# Fitting a nanobody to the helical face of a DUF1904 protein

A helical surface that mixes small nonpolar side chains with charged ones poses a double problem. A binder must cover the nonpolar patches while compensating any charges that it shields from water. Here a nanobody faced such a site on a DUF1904 domain-containing protein from Shewanella.

Target sequence: MPHIRVSGIPEAAVATLSIDLLKALADICQAKPESFILDWINSNSYRDGDQIKDIAQVEVLWFPKDPETHHRAQTVIREALLKVYPGLKHVIVMFRELEPSTYYKDGQHY

Starting nanobody: EVQLVESGGGLVQPGGSLRLSCAASGSTSGVFFKAWYRQAPGKGRELVAGILSGGYTNYADSVKGRFTISRDNAKNTLYLQMNSLRPEDTAVYYCAFDKINTRRGPIYDYWGQGTLVTVSS

Modelled complex:
Amino acid sequence: MPHIRVSGIPEAAVATLSIDLLKALADICQAKPESFILDWINSNSYRDGDQIKDIAQVEVLWFPKDPETHHRAQTVIREALLKVYPGLKHVIVMFRELEPSTYYKDGQHY
Amino acid sequence: EVQLVESGGGLVQPGGSLRLSCAASGSTSGVFFKAWYRQAPGKGRELVAGILSGGYTNYADSVKGRFTISRDNAKNTLYLQMNSLRPEDTAVYYCAFDKINTRRGPIYDYWGQGTLVTVSS
């Protein structure tokens, strides 16, 4: 079950993007949208004492994917965020590989 | 394909109001973002207001509280209600619909021809 975590943009935007963004990511992965969880992360980022307000950060936790799938996923995420918030200076997408034998859902692992 | 036609532009005095319309024809399946952009003479095109398929709206700071984006999905029409207009709102206004198409590419834009709004005494 993929987990997507977004910070640096408002919660309402993330909640609404879950409608189209998860559908697109599921299509890329040939999976169902119901297999995805999108979290909004309430956080503040700082550099040299100043709050950063123009960077979006996206963390994607999923089982192993090939490089083409990573590239297509980050492209869709980045371009969708920039359409809604063209004032973002950076969109950072990070992929974290989950180990199936250590991922438990309802007491069962993959 | 989506075809977009803007209307409702014109000359208006400062403090006045206009309502722009963007009529869409063709298939809007897969449209995730509908927006109004504007381009003043000698400047780049900027986002004025946008609405996500689920209804979330985003506005440029310069128009917040004065402009309202809305849609009628049954009529495939996007609107921009512009109140308290200022000379700096003078621009050609464009509507755009954006689709995600993971088979052909990530995001594809459809644009109208634009409608001129002039705010002057």

All structures and effects on binding were computed predictions, not measurements. Numbering runs sequentially along each chain, without an antibody scheme, and every mutation was in the nanobody.

In the starting model, the nanobody's CDR1 loop set Phe32 and Phe33 against target Lys83. CDR2 covered the region around target Thr16 and Tyr85, and CDR3 stretched from target Asp27 to Lys83. Each step was made from, and compared with, the best design so far, called the incumbent.

## Step 1: Lys103 and Pro107

With lysine in place of Arg103 and proline in place of Ile107, the design scored far below the starting nanobody. Arg103 had no stable partner, whereas Ile107 had rested against target Glu79, Ala80 and Lys83. Shortening that side chain may have been costly, but the variant could not be placed reliably.

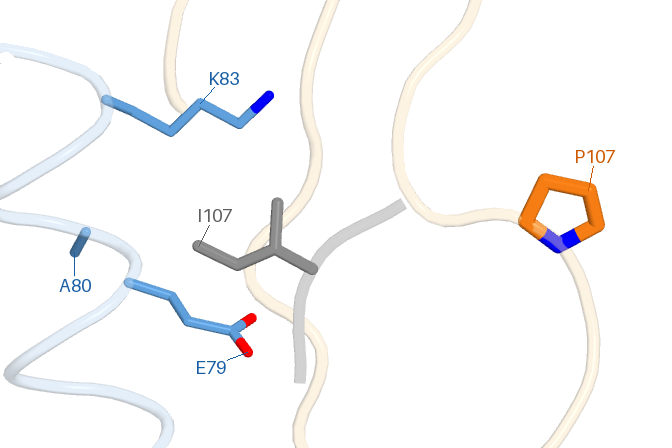
Proline in place of Ile107, overlaid on the earlier pose near target Glu79, Ala80 and Lys83, with the old side chain gray, the new one orange and target residues blue. Throughout, dashed lines are the polar contacts of just the one model drawn; the text goes by what most predictions agree on, which may be fewer bonds.

## Step 2: Asn106 and Pro107

Asparagine in place of Pro106, with proline in place of Ile107, was predicted to bind far worse. The original pair had covered a helical stretch from target Thr75 to Lys83. Moving the rigid proline along by one position perhaps reshaped the loop, although the new geometry was uncertain.

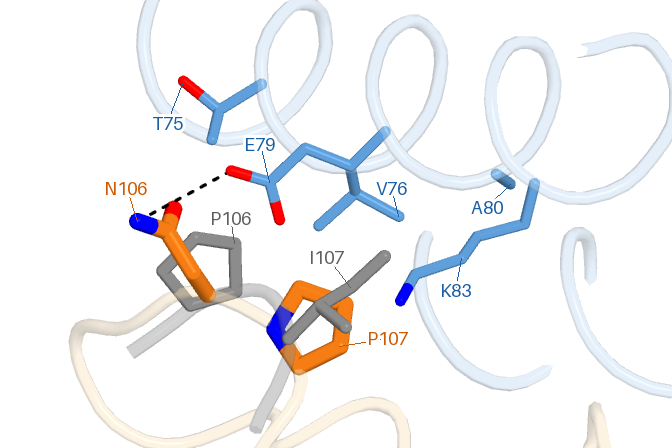
Asparagine in place of Pro106 and proline in place of Ile107, beside target Thr75, Val76, Glu79 and Lys83.

## Step 3: Val52 and Thr104

Valine in place of Leu52 and threonine in place of Arg104 were together expected to hurt. The shorter valine still met target Thr16 and Val84 but no longer reached Leu17. Target Tyr85 also lost its hydrogen bond to nanobody Tyr56 and its contact with nanobody Asn58. Position 104 had no lasting contact before or after, making valine the likelier cause.

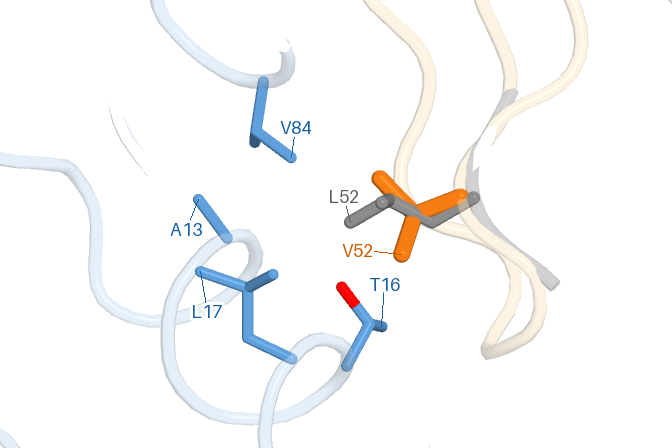
Valine in place of Leu52, beside target Ala13, Thr16, Leu17 and Val84.

## Step 4: Thr104 and Pro107

Pairing threonine in place of Arg104 with proline in place of Ile107 scored far below the incumbent. No dependable complex emerged. Since Pro107 was shared with steps 1 and 2, suspicion fell on the loss of isoleucine's packing around target Ala80.

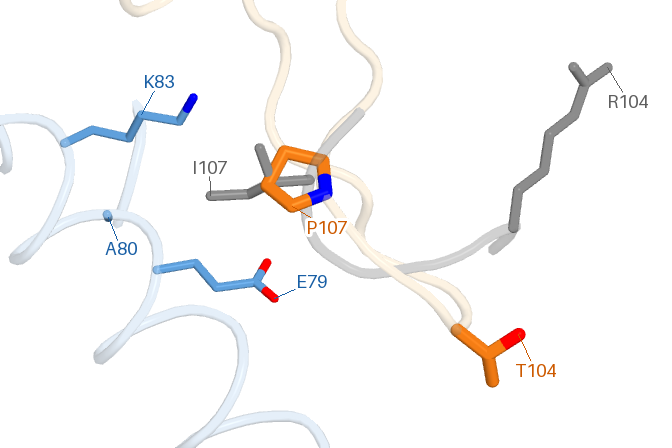
Proline in place of Ile107 and threonine in place of Arg104, with target Glu79, Ala80 and Lys83.

## Step 5: Asp33, Tyr58 and His107

Aspartate in place of Phe33, tyrosine in place of Asn58 and histidine in place of Ile107 gave far worse predicted binding. Phe33 had covered target Lys83 and Val84, and Asn58 had hydrogen-bonded to that valine's backbone. Making two nonpolar contact residues polar was plausibly harmful, but the uncertain model singled out no mutation.

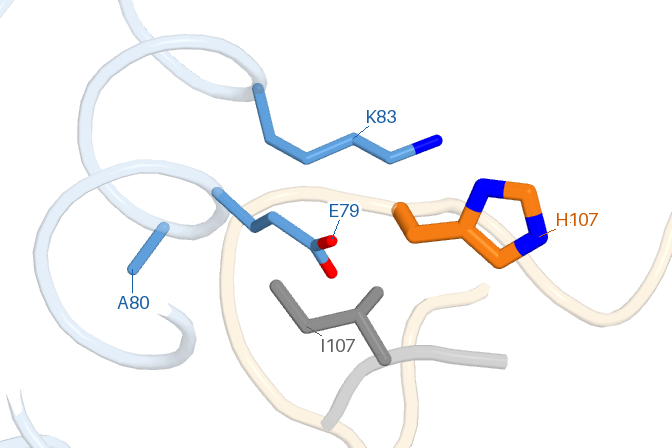
Histidine in place of Ile107, overlaid on the earlier pose near target Glu79, Ala80 and Lys83.

## Step 6: Ser58 and Val107

Serine in place of Asn58 and valine in place of Ile107 were expected to hurt greatly. Both kept the general chemistry but shortened the side chain. The binding mode was unresolved, so lost reach toward target Val84 and Tyr85, or toward Ala80, remained only a possible explanation.

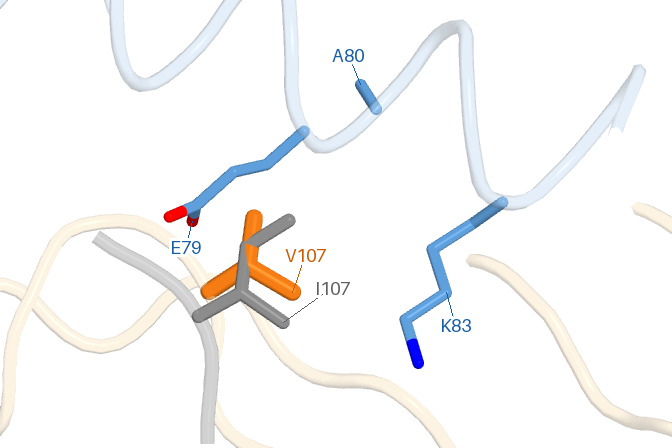
Valine in place of Ile107, beside target Glu79, Ala80 and Lys83.

## Step 7: Thr104 and Asn106

With threonine in place of Arg104 and asparagine in place of Pro106, the design scored far above the incumbent and replaced it. Thr104 only grazed target Arg72 and Thr75. Asn106 brushed target Thr75 and Glu79, whereas proline had lain against both and Val76.

The added contacts were mostly elsewhere. Nanobody Thr102 settled against target Asp27, the Arg103 backbone hydrogen-bonded to target Arg72, and Tyr56 leaned on target Tyr85. Removing proline's constraint may have let the loop seat better, although neither mutation was tested alone. Both had previously been paired with Pro107, which perhaps masked any benefit.

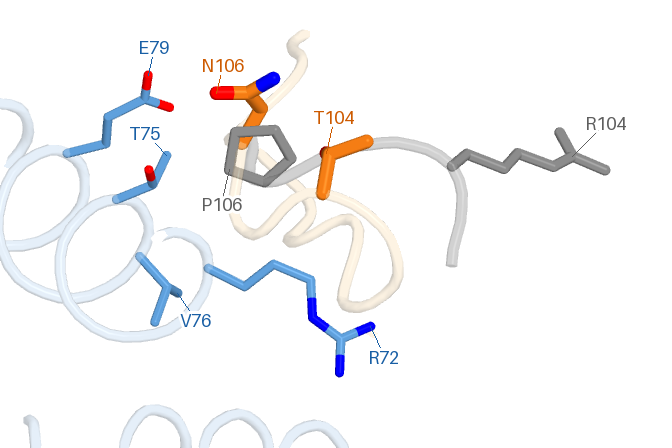
Asparagine in place of Pro106 and threonine in place of Arg104, beside target Arg72, Thr75, Val76 and Glu79.

## Step 8: Gly52, Asn102 and Arg104

Glycine in place of Leu52, asparagine in place of Thr102 and arginine in place of Thr104 scored far below the new incumbent. Glycine removed the side chain covering target Leu17 and Val84. Threonine's hydroxyl and methyl groups at 102 had seemed well matched to target Asp27 and Ile28. Without a trustworthy structure, the effects could not be separated.

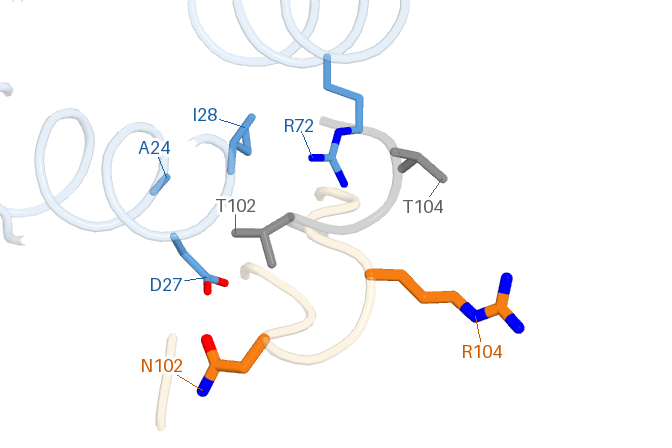
Asparagine in place of Thr102 and arginine in place of Thr104, overlaid on the earlier pose near target Asp27, Ile28 and Arg72.

## Step 9: Tyr32, Met100 and Arg107

Tyrosine in place of Phe32, methionine in place of Ile100 and arginine in place of Ile107 scored about level with the incumbent, which was retained. Tyr32 lost target Lys83, Arg107 found no stable partner, and Tyr56 left target Tyr85. However, Met100 traded target Val76 for Asp20, Leu21 and Ala80, and nanobody Arg103 formed a salt bridge with target Asp27. Gains and losses apparently cancelled.

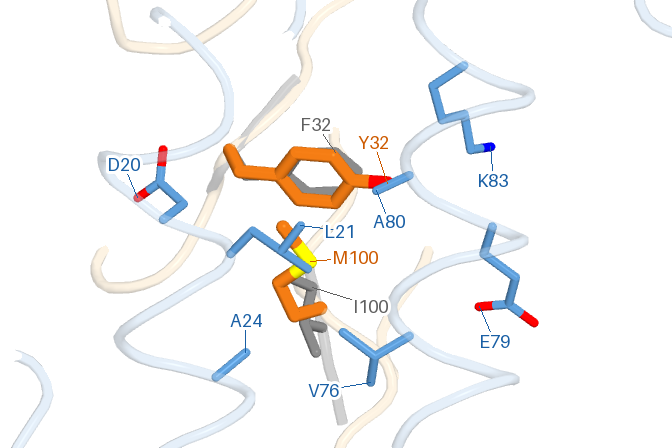
Methionine in place of Ile100 and tyrosine in place of Phe32, beside target Asp20, Leu21, Ala24, Ala80 and Lys83.

## Step 10: Trp32, Lys56 and Tyr102

A variant with tryptophan in place of Phe32, lysine in place of Tyr56 and tyrosine in place of Thr102 was predicted to bind far worse. Its placement was unreliable. The larger rings may have crowded target Asp20 and Asp27, while lysine removed the aromatic cover over target Ala12, Ala13 and Tyr85.

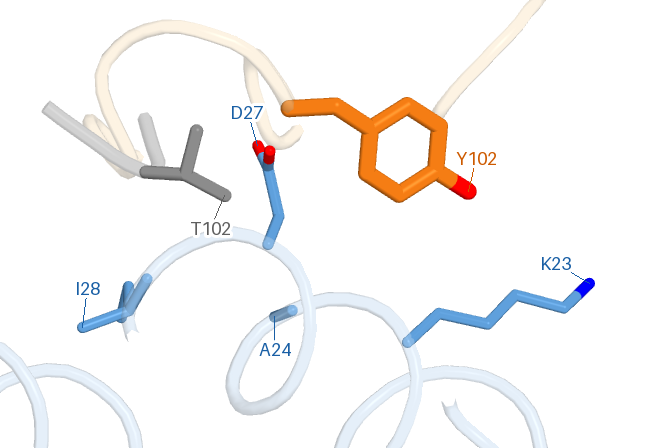
Tyrosine in place of Thr102, overlaid on the earlier pose near target Lys23, Ala24, Asp27 and Ile28.

## Step 11: Val52, Ala54 and Phe56

Valine in place of Leu52, alanine in place of Gly54 and phenylalanine in place of Tyr56 were expected to hurt severely. Valine was already suspect from step 3, alanine added bulk where glycine had skimmed target Thr16 and Ile19, and phenylalanine lacked a hydroxyl to offer target Tyr85. Any of these could explain why no clear complex was found.

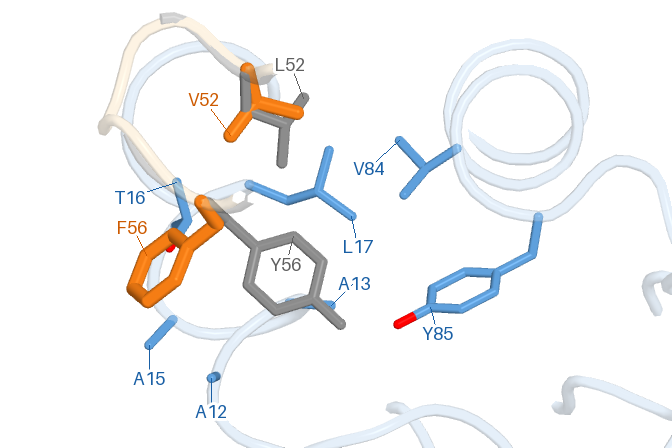
Phenylalanine in place of Tyr56 and valine in place of Leu52, overlaid on the earlier pose near target Thr16, Leu17 and Tyr85.

## Step 12: Met56 and Tyr105

Methionine in place of Tyr56, with tyrosine in place of Gly105, scored far below the incumbent. Methionine could not reproduce the hydrogen bond to target Tyr85. Gly105 had made a backbone-to-backbone hydrogen bond with target Val76, a close approach that a large ring might obstruct. The new contacts could not be established.

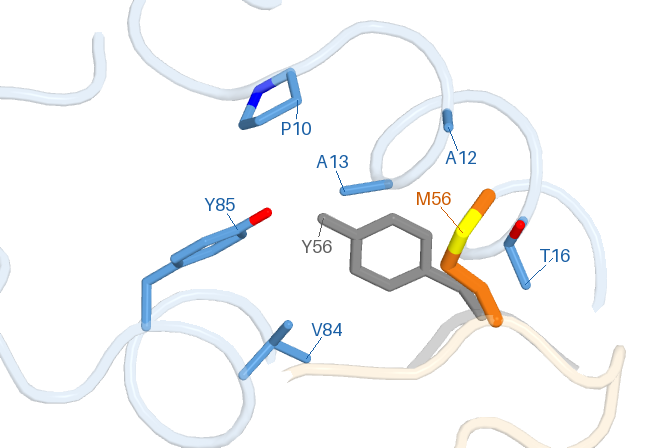
Methionine in place of Tyr56, overlaid on the earlier pose near target Ala12, Ala13, Thr16 and Tyr85.

## Step 13: Ala54 and Pro106

Alanine in place of Gly54 and proline in place of Asn106 made predicted binding far worse. Restoring proline near target Thr75 and Glu79 may have undone the gain of step 7. Yet the geometry was uncertain, and Ala54, shared with step 11, could also have been responsible.

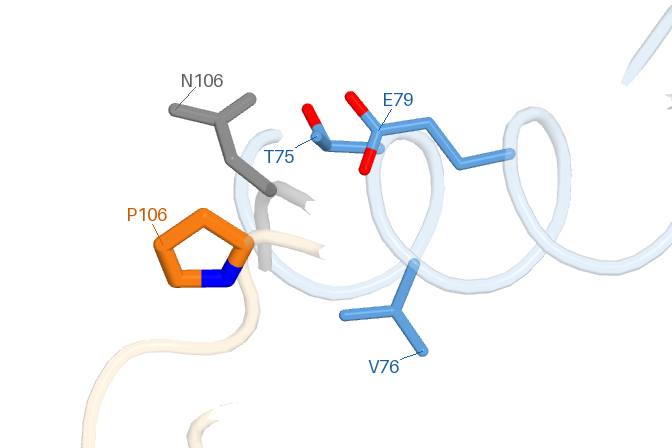
Proline in place of Asn106, beside target Thr75, Val76 and Glu79.

## Step 14: Lys103, Pro107 and Glu109

A variant with lysine in place of Arg103, proline in place of Ile107 and glutamate in place of Asp109 was predicted to bind better and became the incumbent. Lys103 preserved the backbone hydrogen bond to target Arg72. Pro107 kept only its packing against target Glu79, and the backbone hydrogen bonds from nanobody positions 105 and 107 disappeared. The longer Glu109 retained the salt bridge to target Lys83 and now also lay against it. Meanwhile, Tyr56 reached target Val84, and Ile100 reached target Asp20.

The same Lys103 and Pro107 had scored poorly in step 1. Their effect therefore seemed to depend on context, supplied here by Glu109, the inherited Thr104 and Asn106, or a combination.

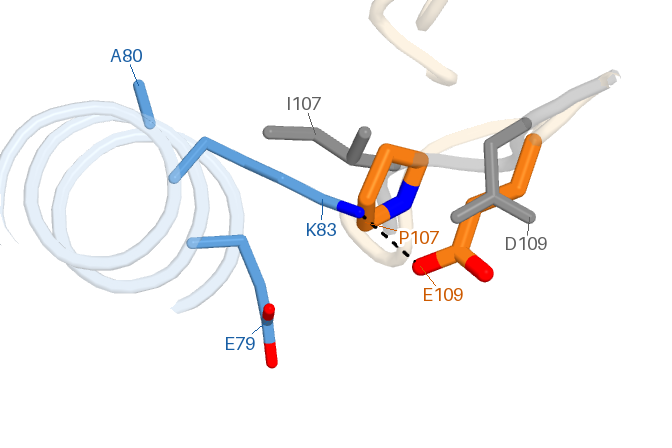
Proline in place of Ile107 and glutamate in place of Asp109, beside target Glu79, Ala80 and Lys83.

## Step 15: Arg98 and Ser102

Arginine in place of Asp98 and serine in place of Thr102 scored far below this incumbent. Asp98 had formed a salt bridge with target Lys83, which arginine would probably repel. Serine offered less nonpolar surface to target Ala24 and Ile28. The model was too uncertain to confirm either effect.

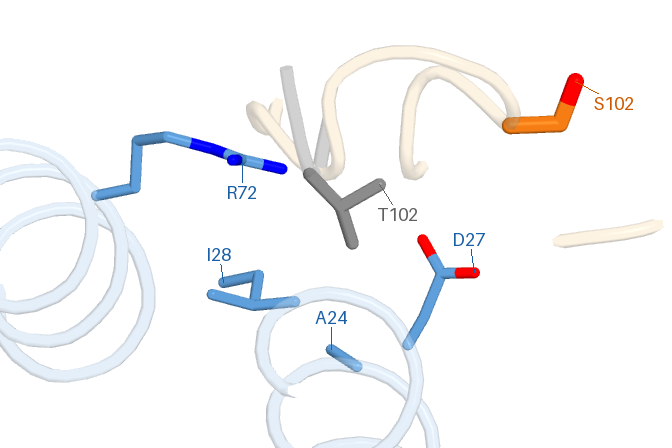
Serine in place of Thr102, overlaid on the earlier pose near target Ala24, Asp27, Ile28 and Arg72.

## Step 16: Leu32 and Lys109

Leucine in place of Phe32 and lysine in place of Glu109 were expected to hurt greatly. Both original residues had touched target Lys83, so the step removed a neighboring ring and reversed a partner's charge. Repulsion was a plausible cause, though no convincing arrangement emerged.

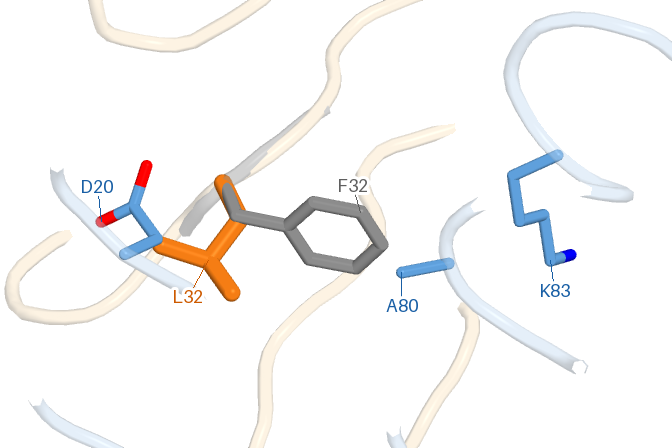
Leucine in place of Phe32, overlaid on the earlier pose near target Asp20, Ala80 and Lys83.

## Step 17: Leu33, Ala100 and Lys109

With leucine in place of Phe33, alanine in place of Ile100 and lysine in place of Glu109, the design was predicted to bind far worse. Its position on the target was unresolved. Besides repeating the charge reversal, it shrank the side chains covering target Val84, Ala24 and Val76, possibly leaving gaps.

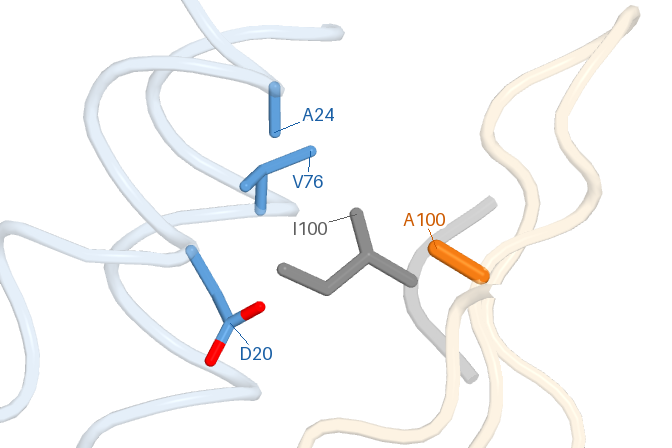
Alanine in place of Ile100, overlaid on the earlier pose near target Asp20, Ala24 and Val76.

## The resulting design and the target's preferences

The best design came from step 14. It carried Lys103, Thr104, Asn106, Pro107 and Glu109, all in CDR3, had a confidently modelled interface and was predicted to bind far better than the starting nanobody.

Final nanobody: EVQLVESGGGLVQPGGSLRLSCAASGSTSGVFFKAWYRQAPGKGRELVAGILSGGYTNYADSVKGRFTISRDNAKNTLYLQMNSLRPEDTAVYYCAFDKINTKTGNPYEYWGQGTLVTVSS

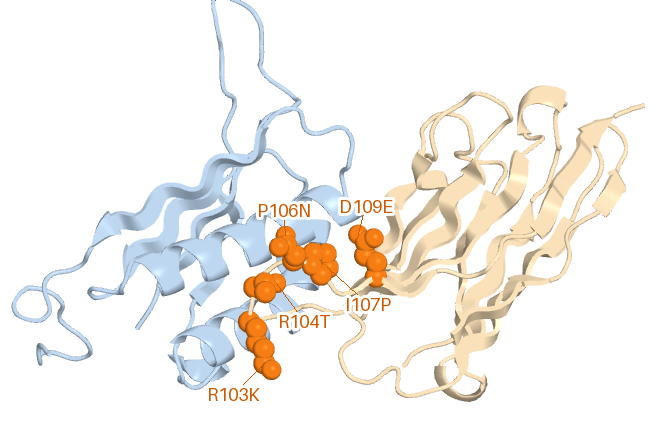
The final complex, with the target pale blue, the nanobody pale orange and side chains that differ from the start as orange spheres.

The predictions favored surrounding target Lys83 with aromatic rings at nanobody positions 32 and 33 and acidic side chains at 98 and 109. In CDR2, they favored leucine at 52 to reach target Leu17, glycine at 54, and hydrogen-bonding Tyr56 and Asn58 near target Val84 and Tyr85. In CDR3, they favored a substantial nonpolar residue at 100, compact threonine at 102 beside target Asp27, and Thr104 and Asn106 flanking Gly105.

Designs scored poorly when they put positive charges at 98 or 109, trimmed Leu52, replaced Tyr56 or enlarged the interface glycines, and Pro107 was tolerated only alongside the other retained mutations. Because mutations always came in groups, these preferences were inferred from combinations. Overall, the predictions favored preserving the CDR1 and CDR2 contacts and the acidic partners of target Lys83 while adjusting how CDR3 lay against the helices.